# Mutating a nanobody against a DUF6894 domain-containing protein

Target, a DUF6894 domain-containing protein: MPRYHFHFREGGRTTKDLEGTELADEEEAVREAMFAAKEMIAHALLRGEPVPRGAEFDVTDSEGRHLYSFQFSFAADYSIAVL

Starting nanobody, numbered sequentially along the chain: QVQLVESGGGVVQTGDSLMLSCTVSGHSLSIVLMGWFRQTPRKQREFVAAITVENGSTIYGNSVKGRFTVSRDNAKNMVYLRMNSLKPEDTAVYFCAVTDNYDIGVLIFDDYDYWGQGTQVTVSS

Folding the sequences together gives this model.
Amino acid sequence: MPRYHFHFREGGRTTKDLEGTELADEEEAVREAMFAAKEMIAHALLRGEPVPRGAEFDVTDSEGRHLYSFQFSFAADYSIAVL
Amino acid sequence: QVQLVESGGGVVQTGDSLMLSCTVSGHSLSIVLMGWFRQTPRKQREFVAAITVENGSTIYGNSVKGRFTVSRDNAKNMVYLRMNSLKPEDTAVYFCAVTDNYDIGVLIFDDYDYWGQGTQVTVSS
């Protein structure tokens, strides 16, 4: 299975996902990144911390090729009831 | 019934800018996601960009990030695609698509409920 990496970028800083995750395809990678963003939002809310609404996720393949980029707020705004 | 009409396509040169528009009429109040796809004769429809209706949050494909901007005008029920720094590789028929469903695959063209007829963009060398 292909391996995808989900890099978090905020204010010019990038937190790299060095391990990555094996996923079936690019749609599953985008869905997984959205789930990760929802988890980060939940953690921020539970801790009383700011939600990083101005940040972006960059999805890359194992060769480092950039595939998709989306605002963190996209994941927060779209599809909360889907399993 | 929801109807989508694209406009703004044409023939331009490498490096030019172009803005596509899509008017959404009919059942537009329930629309939650609006997207742009493009198609060449030899490939399946490629995801370009999408924007959420509620807050205007965006997602872009790699080939267009930094060059294209998707935006929405809620008052006019329109979605736009501003295309800068156009390349011959951007030559395609561009389609707008929308859905009233929160549980689709955002990149999956078959999951979008409503489609325009498409507008041709041709970028010459």

All structures and binding outcomes here come from prediction, and none has been measured.

## L33T/T58D

What happens when the binder takes L33T in CDR1 and T58D in CDR2?

Prediction: The mutant is inferior by the score, so the starting design stays. Originally, L33 packs against target F74 and Y78, and T58 hydrogen-bonds to target Q71. The mutant cannot be placed reliably, leaving the cause unresolved.

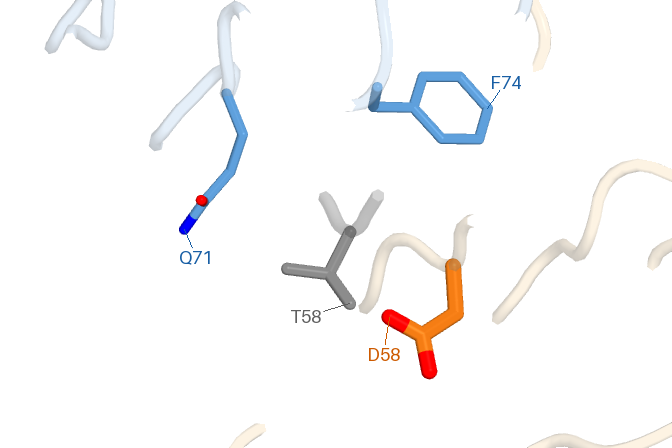
T58D beside target Q71 and F74, with the old side chain gray, the new one orange and target residues blue. Each close-up shows one of several predicted models, with close polar atoms joined by dashes; the text follows the consensus of the predictions, so the two can differ.

## S57G/T58K/I59L

How do three consecutive CDR2 mutations, S57G/T58K/I59L, fare?

Prediction: They are computed to be favorable and are carried forward. G57 gives up serine's hydrogen bonds to target S73 and D77. K58 keeps the backbone bonds to target Q71, and L59 still packs against target F70 and F74. Binder A50 now reaches F74, and binder T52 gains a hydrogen bond to D77, although other polar contacts disappear. No single mutation can be credited.

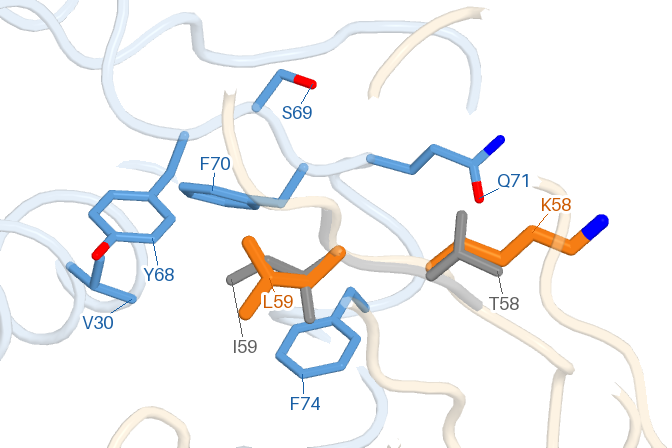
T58K/I59L with target F70, Q71 and F74.

## L33F/L59I/G105A

What follows from L33F/L59I/G105A, one mutation in each CDR?

Prediction: The mutant is far inferior by the score and is dropped. Beforehand, L33 and L59 both lie against target F74, while G105 only grazes the target. With no dependable model of the new complex, the loss cannot be traced to one position.

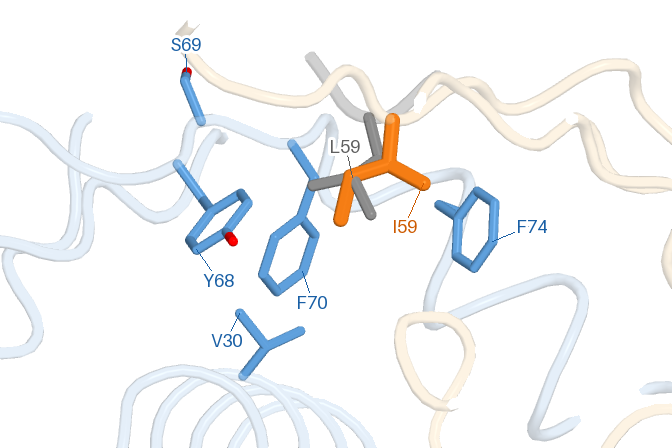
L59I near target Y68, F70 and F74.

## E54R

What does reversing a CDR2 charge with E54R do?

Prediction: It is predicted to stabilize the complex and joins the best design so far. E54 holds a negative charge near target D77, whereas R54 forms a salt bridge and a backbone hydrogen bond with it. Turning repulsion into attraction is the likely benefit.

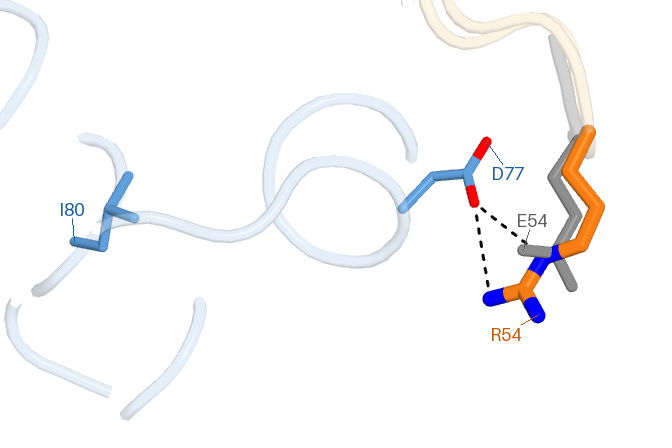
E54R with target D77 and I80.

## L107I

Does exchanging isomers with L107I in CDR3 matter?

Prediction: The mutation is computed to be strongly unfavorable, so leucine stays. L107 nestles against target E26, E27, V30 and Y68, with its backbone bonded to E27. The mutant has no trustworthy pose. Isoleucine branches closer to the backbone and may fit this spot poorly.

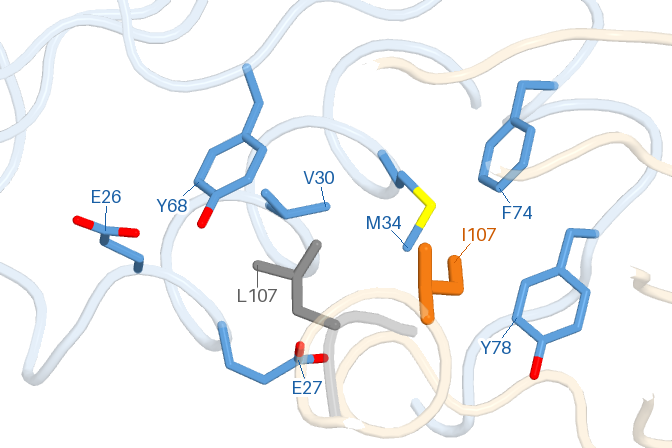
L107I laid onto the earlier design's pose, with target E26, E27, V30 and Y68.

## L33Y/T52Y/K58H

How does the design respond to rings in CDR1 and CDR2, L33Y/T52Y/K58H?

Prediction: The mutant is about level by the score and is not adopted. Y33 keeps target F74 but loses target Y78. Y52 packs against target F74 and D77 without threonine's hydrogen bond, while H58 adds a hydrogen bond and packing with target Q71. Some contacts elsewhere vanish, and gains and losses may roughly cancel.

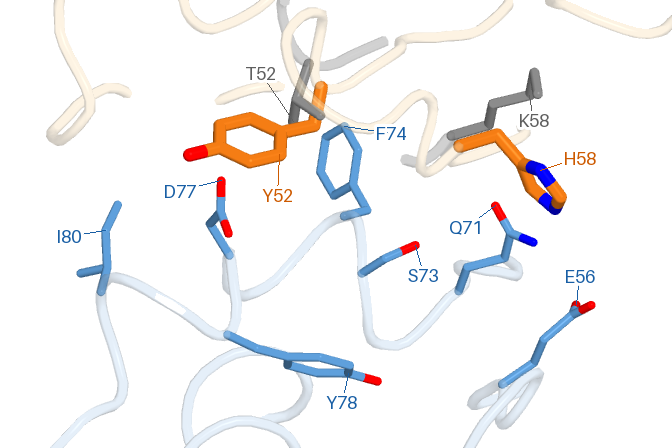
T52Y/K58H with target Q71, F74 and D77.

## T52Y

What does T52Y in CDR2 do alone?

Prediction: It is predicted to destabilize the complex greatly, and T52 is retained. Threonine both packs against target F74 and hydrogen-bonds to target D77, whereas the mutant finds no convincing placement. Since tyrosine is tolerated alongside L33Y/K58H, its fit appears to depend on those other positions.

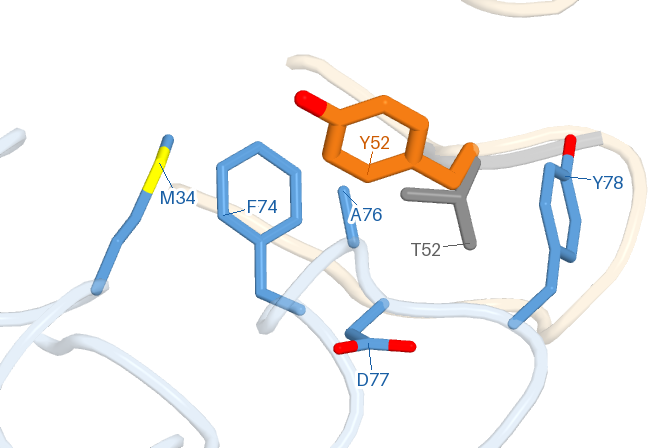
T52Y near target F74, D77 and Y78.

## V106H

What is the effect of V106H in CDR3?

Prediction: The mutant is far inferior by the score and is set aside. V106 rests against target Y78 and bonds through its backbone to target E27. A larger, more polar histidine may not suit that space, though the mutant's pose is too uncertain to show this.

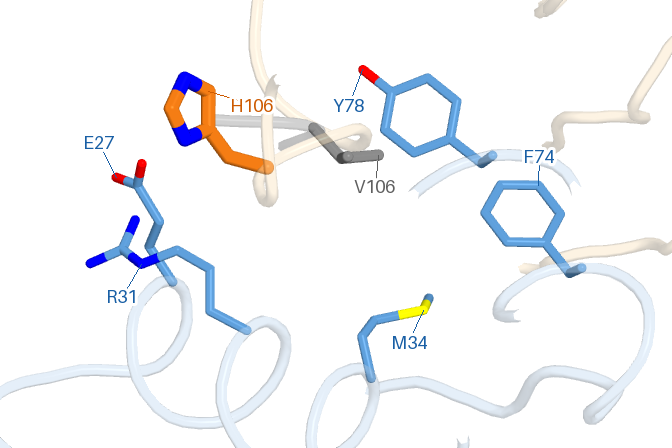
V106H with target E27, F74 and Y78.

## K58T/L59I

What if K58T/L59I restores two starting CDR2 residues?

Prediction: The mutant is superior by the score and becomes the best design so far. T58 adds a side-chain hydrogen bond to target Q71, and I59 keeps the packing against target F70 and F74. Both residues are beta-branched, which may suit an extended backbone pairing with the target's strand. Their separate contributions are unknown.

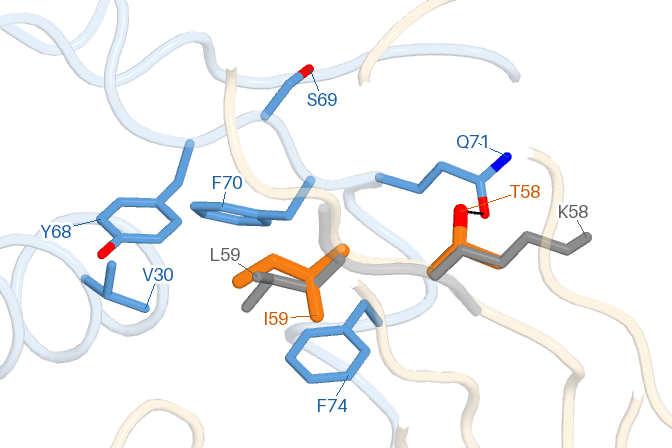
K58T/L59I with target F70, Q71 and F74.

## N55S

How does a shorter polar side chain in CDR2, N55S, fare?

Prediction: It is computed to be favorable and is kept. N55 hydrogen-bonds to the backbone of target S73 and packs against S73 and D77. S55 gives up those contacts, retains the backbone bond to target D77 and adds one from its side chain. The short hydroxyl seems well placed for that carboxylate.

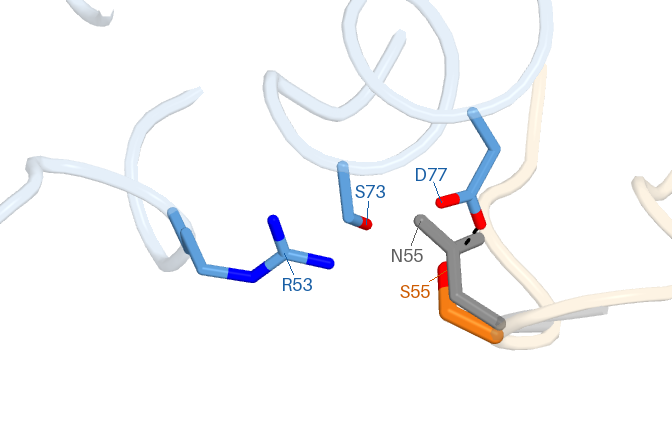
N55S beside target S73 and D77.

## I104Q/G105Y/I108S

What comes of remodelling CDR3 with I104Q/G105Y/I108S?

Prediction: The combination is predicted to destabilize the complex severely and is discarded. Y105 gains packing against target E27 and R31 and a hydrogen bond to R31. However, Q104 loses the backbone bonds to target R31 and Y78, and S108 scarcely reaches E27. Binder D103 also loses its salt bridge to R31, and binder D111 approaches the like-charged E27. These costs probably outweigh the tyrosine's contacts.

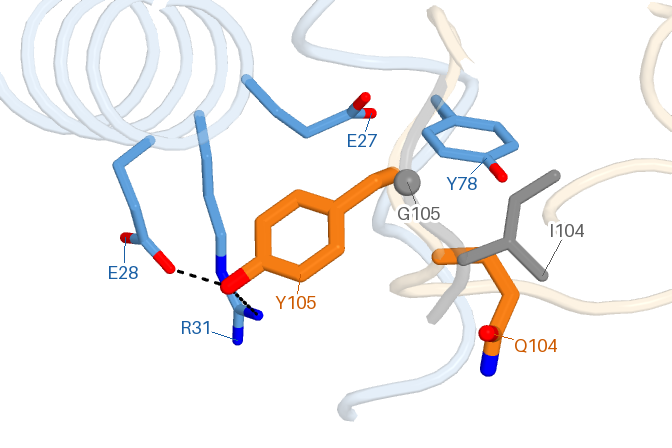
I104Q/G105Y with target E27, R31 and Y78.

## Y102S

What happens when Y102S removes a ring from CDR3?

Prediction: The mutant is inferior by the score, so tyrosine stays. Y102 packs against target Y78 and bonds to it through the binder's backbone. S102 instead bonds to the backbone of Y78 and touches target S79, apparently a poor substitute for aromatic packing.

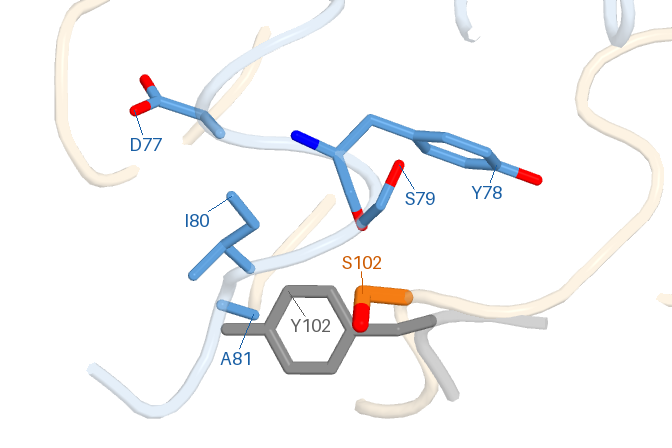
Y102S near target Y78 and S79.

## L107I with the current CDR2

How does L107I behave now that the binder carries S55, T58 and I59?

Prediction: It is again computed to be strongly unfavorable and is not kept. I107 lies against target M34, F74 and Y78, away from leucine's site by target E26, E27, V30 and Y68. The backbone bonds from binder positions 106 and 107 to E27 are lost, suggesting that leucine's shape holds the loop in place.

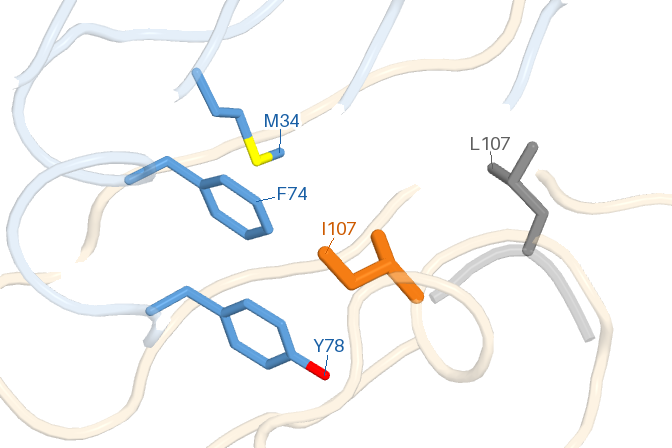
L107I with target M34, F74 and Y78, the old binder laid onto the new pose.

## T58V/V106W

What results from pairing T58V in CDR2 with V106W in CDR3?

Prediction: The pair is far inferior by the score and is dropped. V58 lacks the hydroxyl that bonds to target Q71, and tryptophan may crowd the space where V106 meets target F74 and Y78. No reliable pose emerges to distinguish these possibilities.

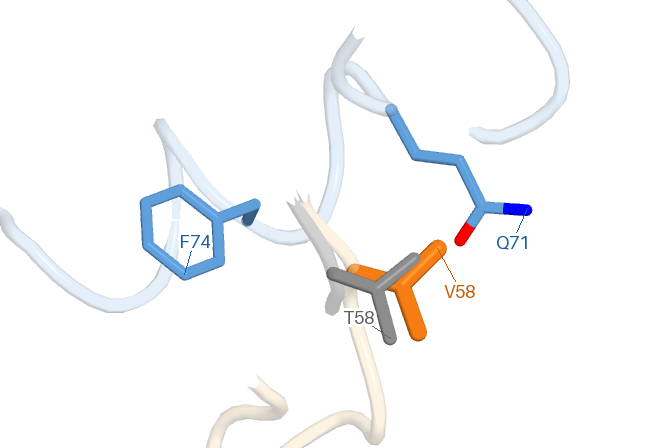
T58V beside target Q71 and F74.

## I59L/I108L

How do two leucines, I59L in CDR2 and I108L in CDR3, compare with the isoleucines?

Prediction: They are predicted to destabilize the complex, so both isoleucines remain. L59 still meets target F70 and F74, L108 still meets target E27, and binder A50 gains contact with F74. The contacts do not explain the decline.

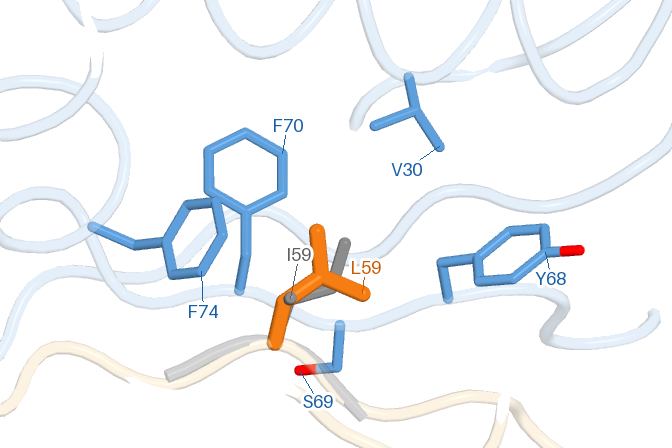
I59L with target Y68, F70 and F74.

## R54S/Y102S/F109R

What does R54S in CDR2 do together with Y102S/F109R in CDR3?

Prediction: The set is computed to be highly unfavorable and is not adopted. S54 loses arginine's salt bridge to target D77 and its packing against target I80. S102 still touches target Y78 but lacks the backbone bond, and position 109 has no consistent target contact before or after. The lost salt bridge and ring plausibly contribute, though an indirect effect of F109R is possible.

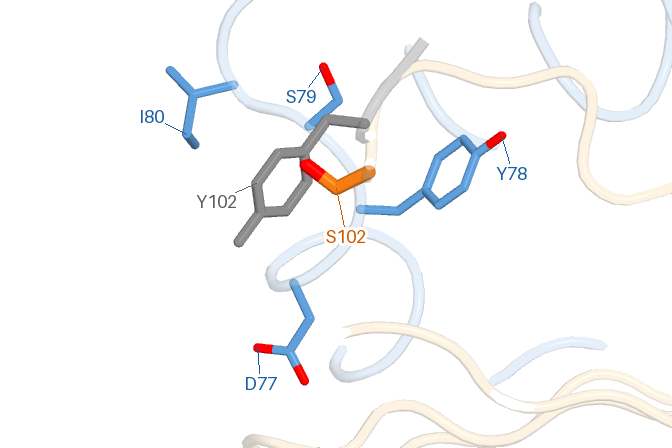
Y102S with target D77, Y78 and S79.

## The best design and what the target favors

The overall best design carries E54R/N55S/S57G and is far superior to the start by the score, with moderate confidence in its predicted interface.

Its sequence: QVQLVESGGGVVQTGDSLMLSCTVSGHSLSIVLMGWFRQTPRKQREFVAAITVRSGGTIYGNSVKGRFTVSRDNAKNMVYLRMNSLKPEDTAVYFCAVTDNYDIGVLIFDDYDYWGQGTQVTVSS

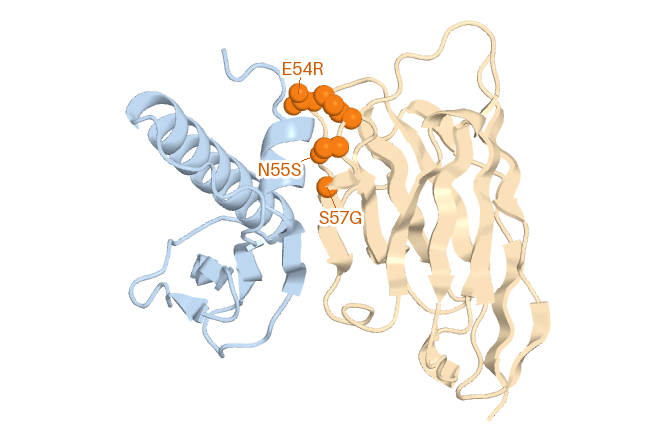
The whole final complex, with the target pale blue, the binder pale orange and side chains that differ from the start as orange spheres.

Around target D77, the predictions favor a positive charge and small hydroxyl side chains, supplied by binder R54, T52 and S55. G57 accompanies them but is never tested alone.

Along the target's strand, binder T58, Y60 and N62 pair backbones with target Q71, S69 and L67. Threonine at 58 and isoleucine at 59 are favored together, the latter covering target F70 and F74. In the binder's framework, F47 packs against target Y68, and K65 forms a salt bridge with target E56.

On the target's helices, the predictions favor hydrophobic side chains of particular shapes: binder L33 and V106 against target F74 and Y78, aromatic Y102 against target Y78, and especially L107 beside target V30. Binder D103 supplies a negative charge for target R31.

The predictions argue against glutamate at binder position 54, isoleucine at 107, histidine at 106, serine at 102 and tyrosine alone at 52. Every mutant that alters CDR3 fares worse, though many carry several mutations, so that loop is best changed cautiously.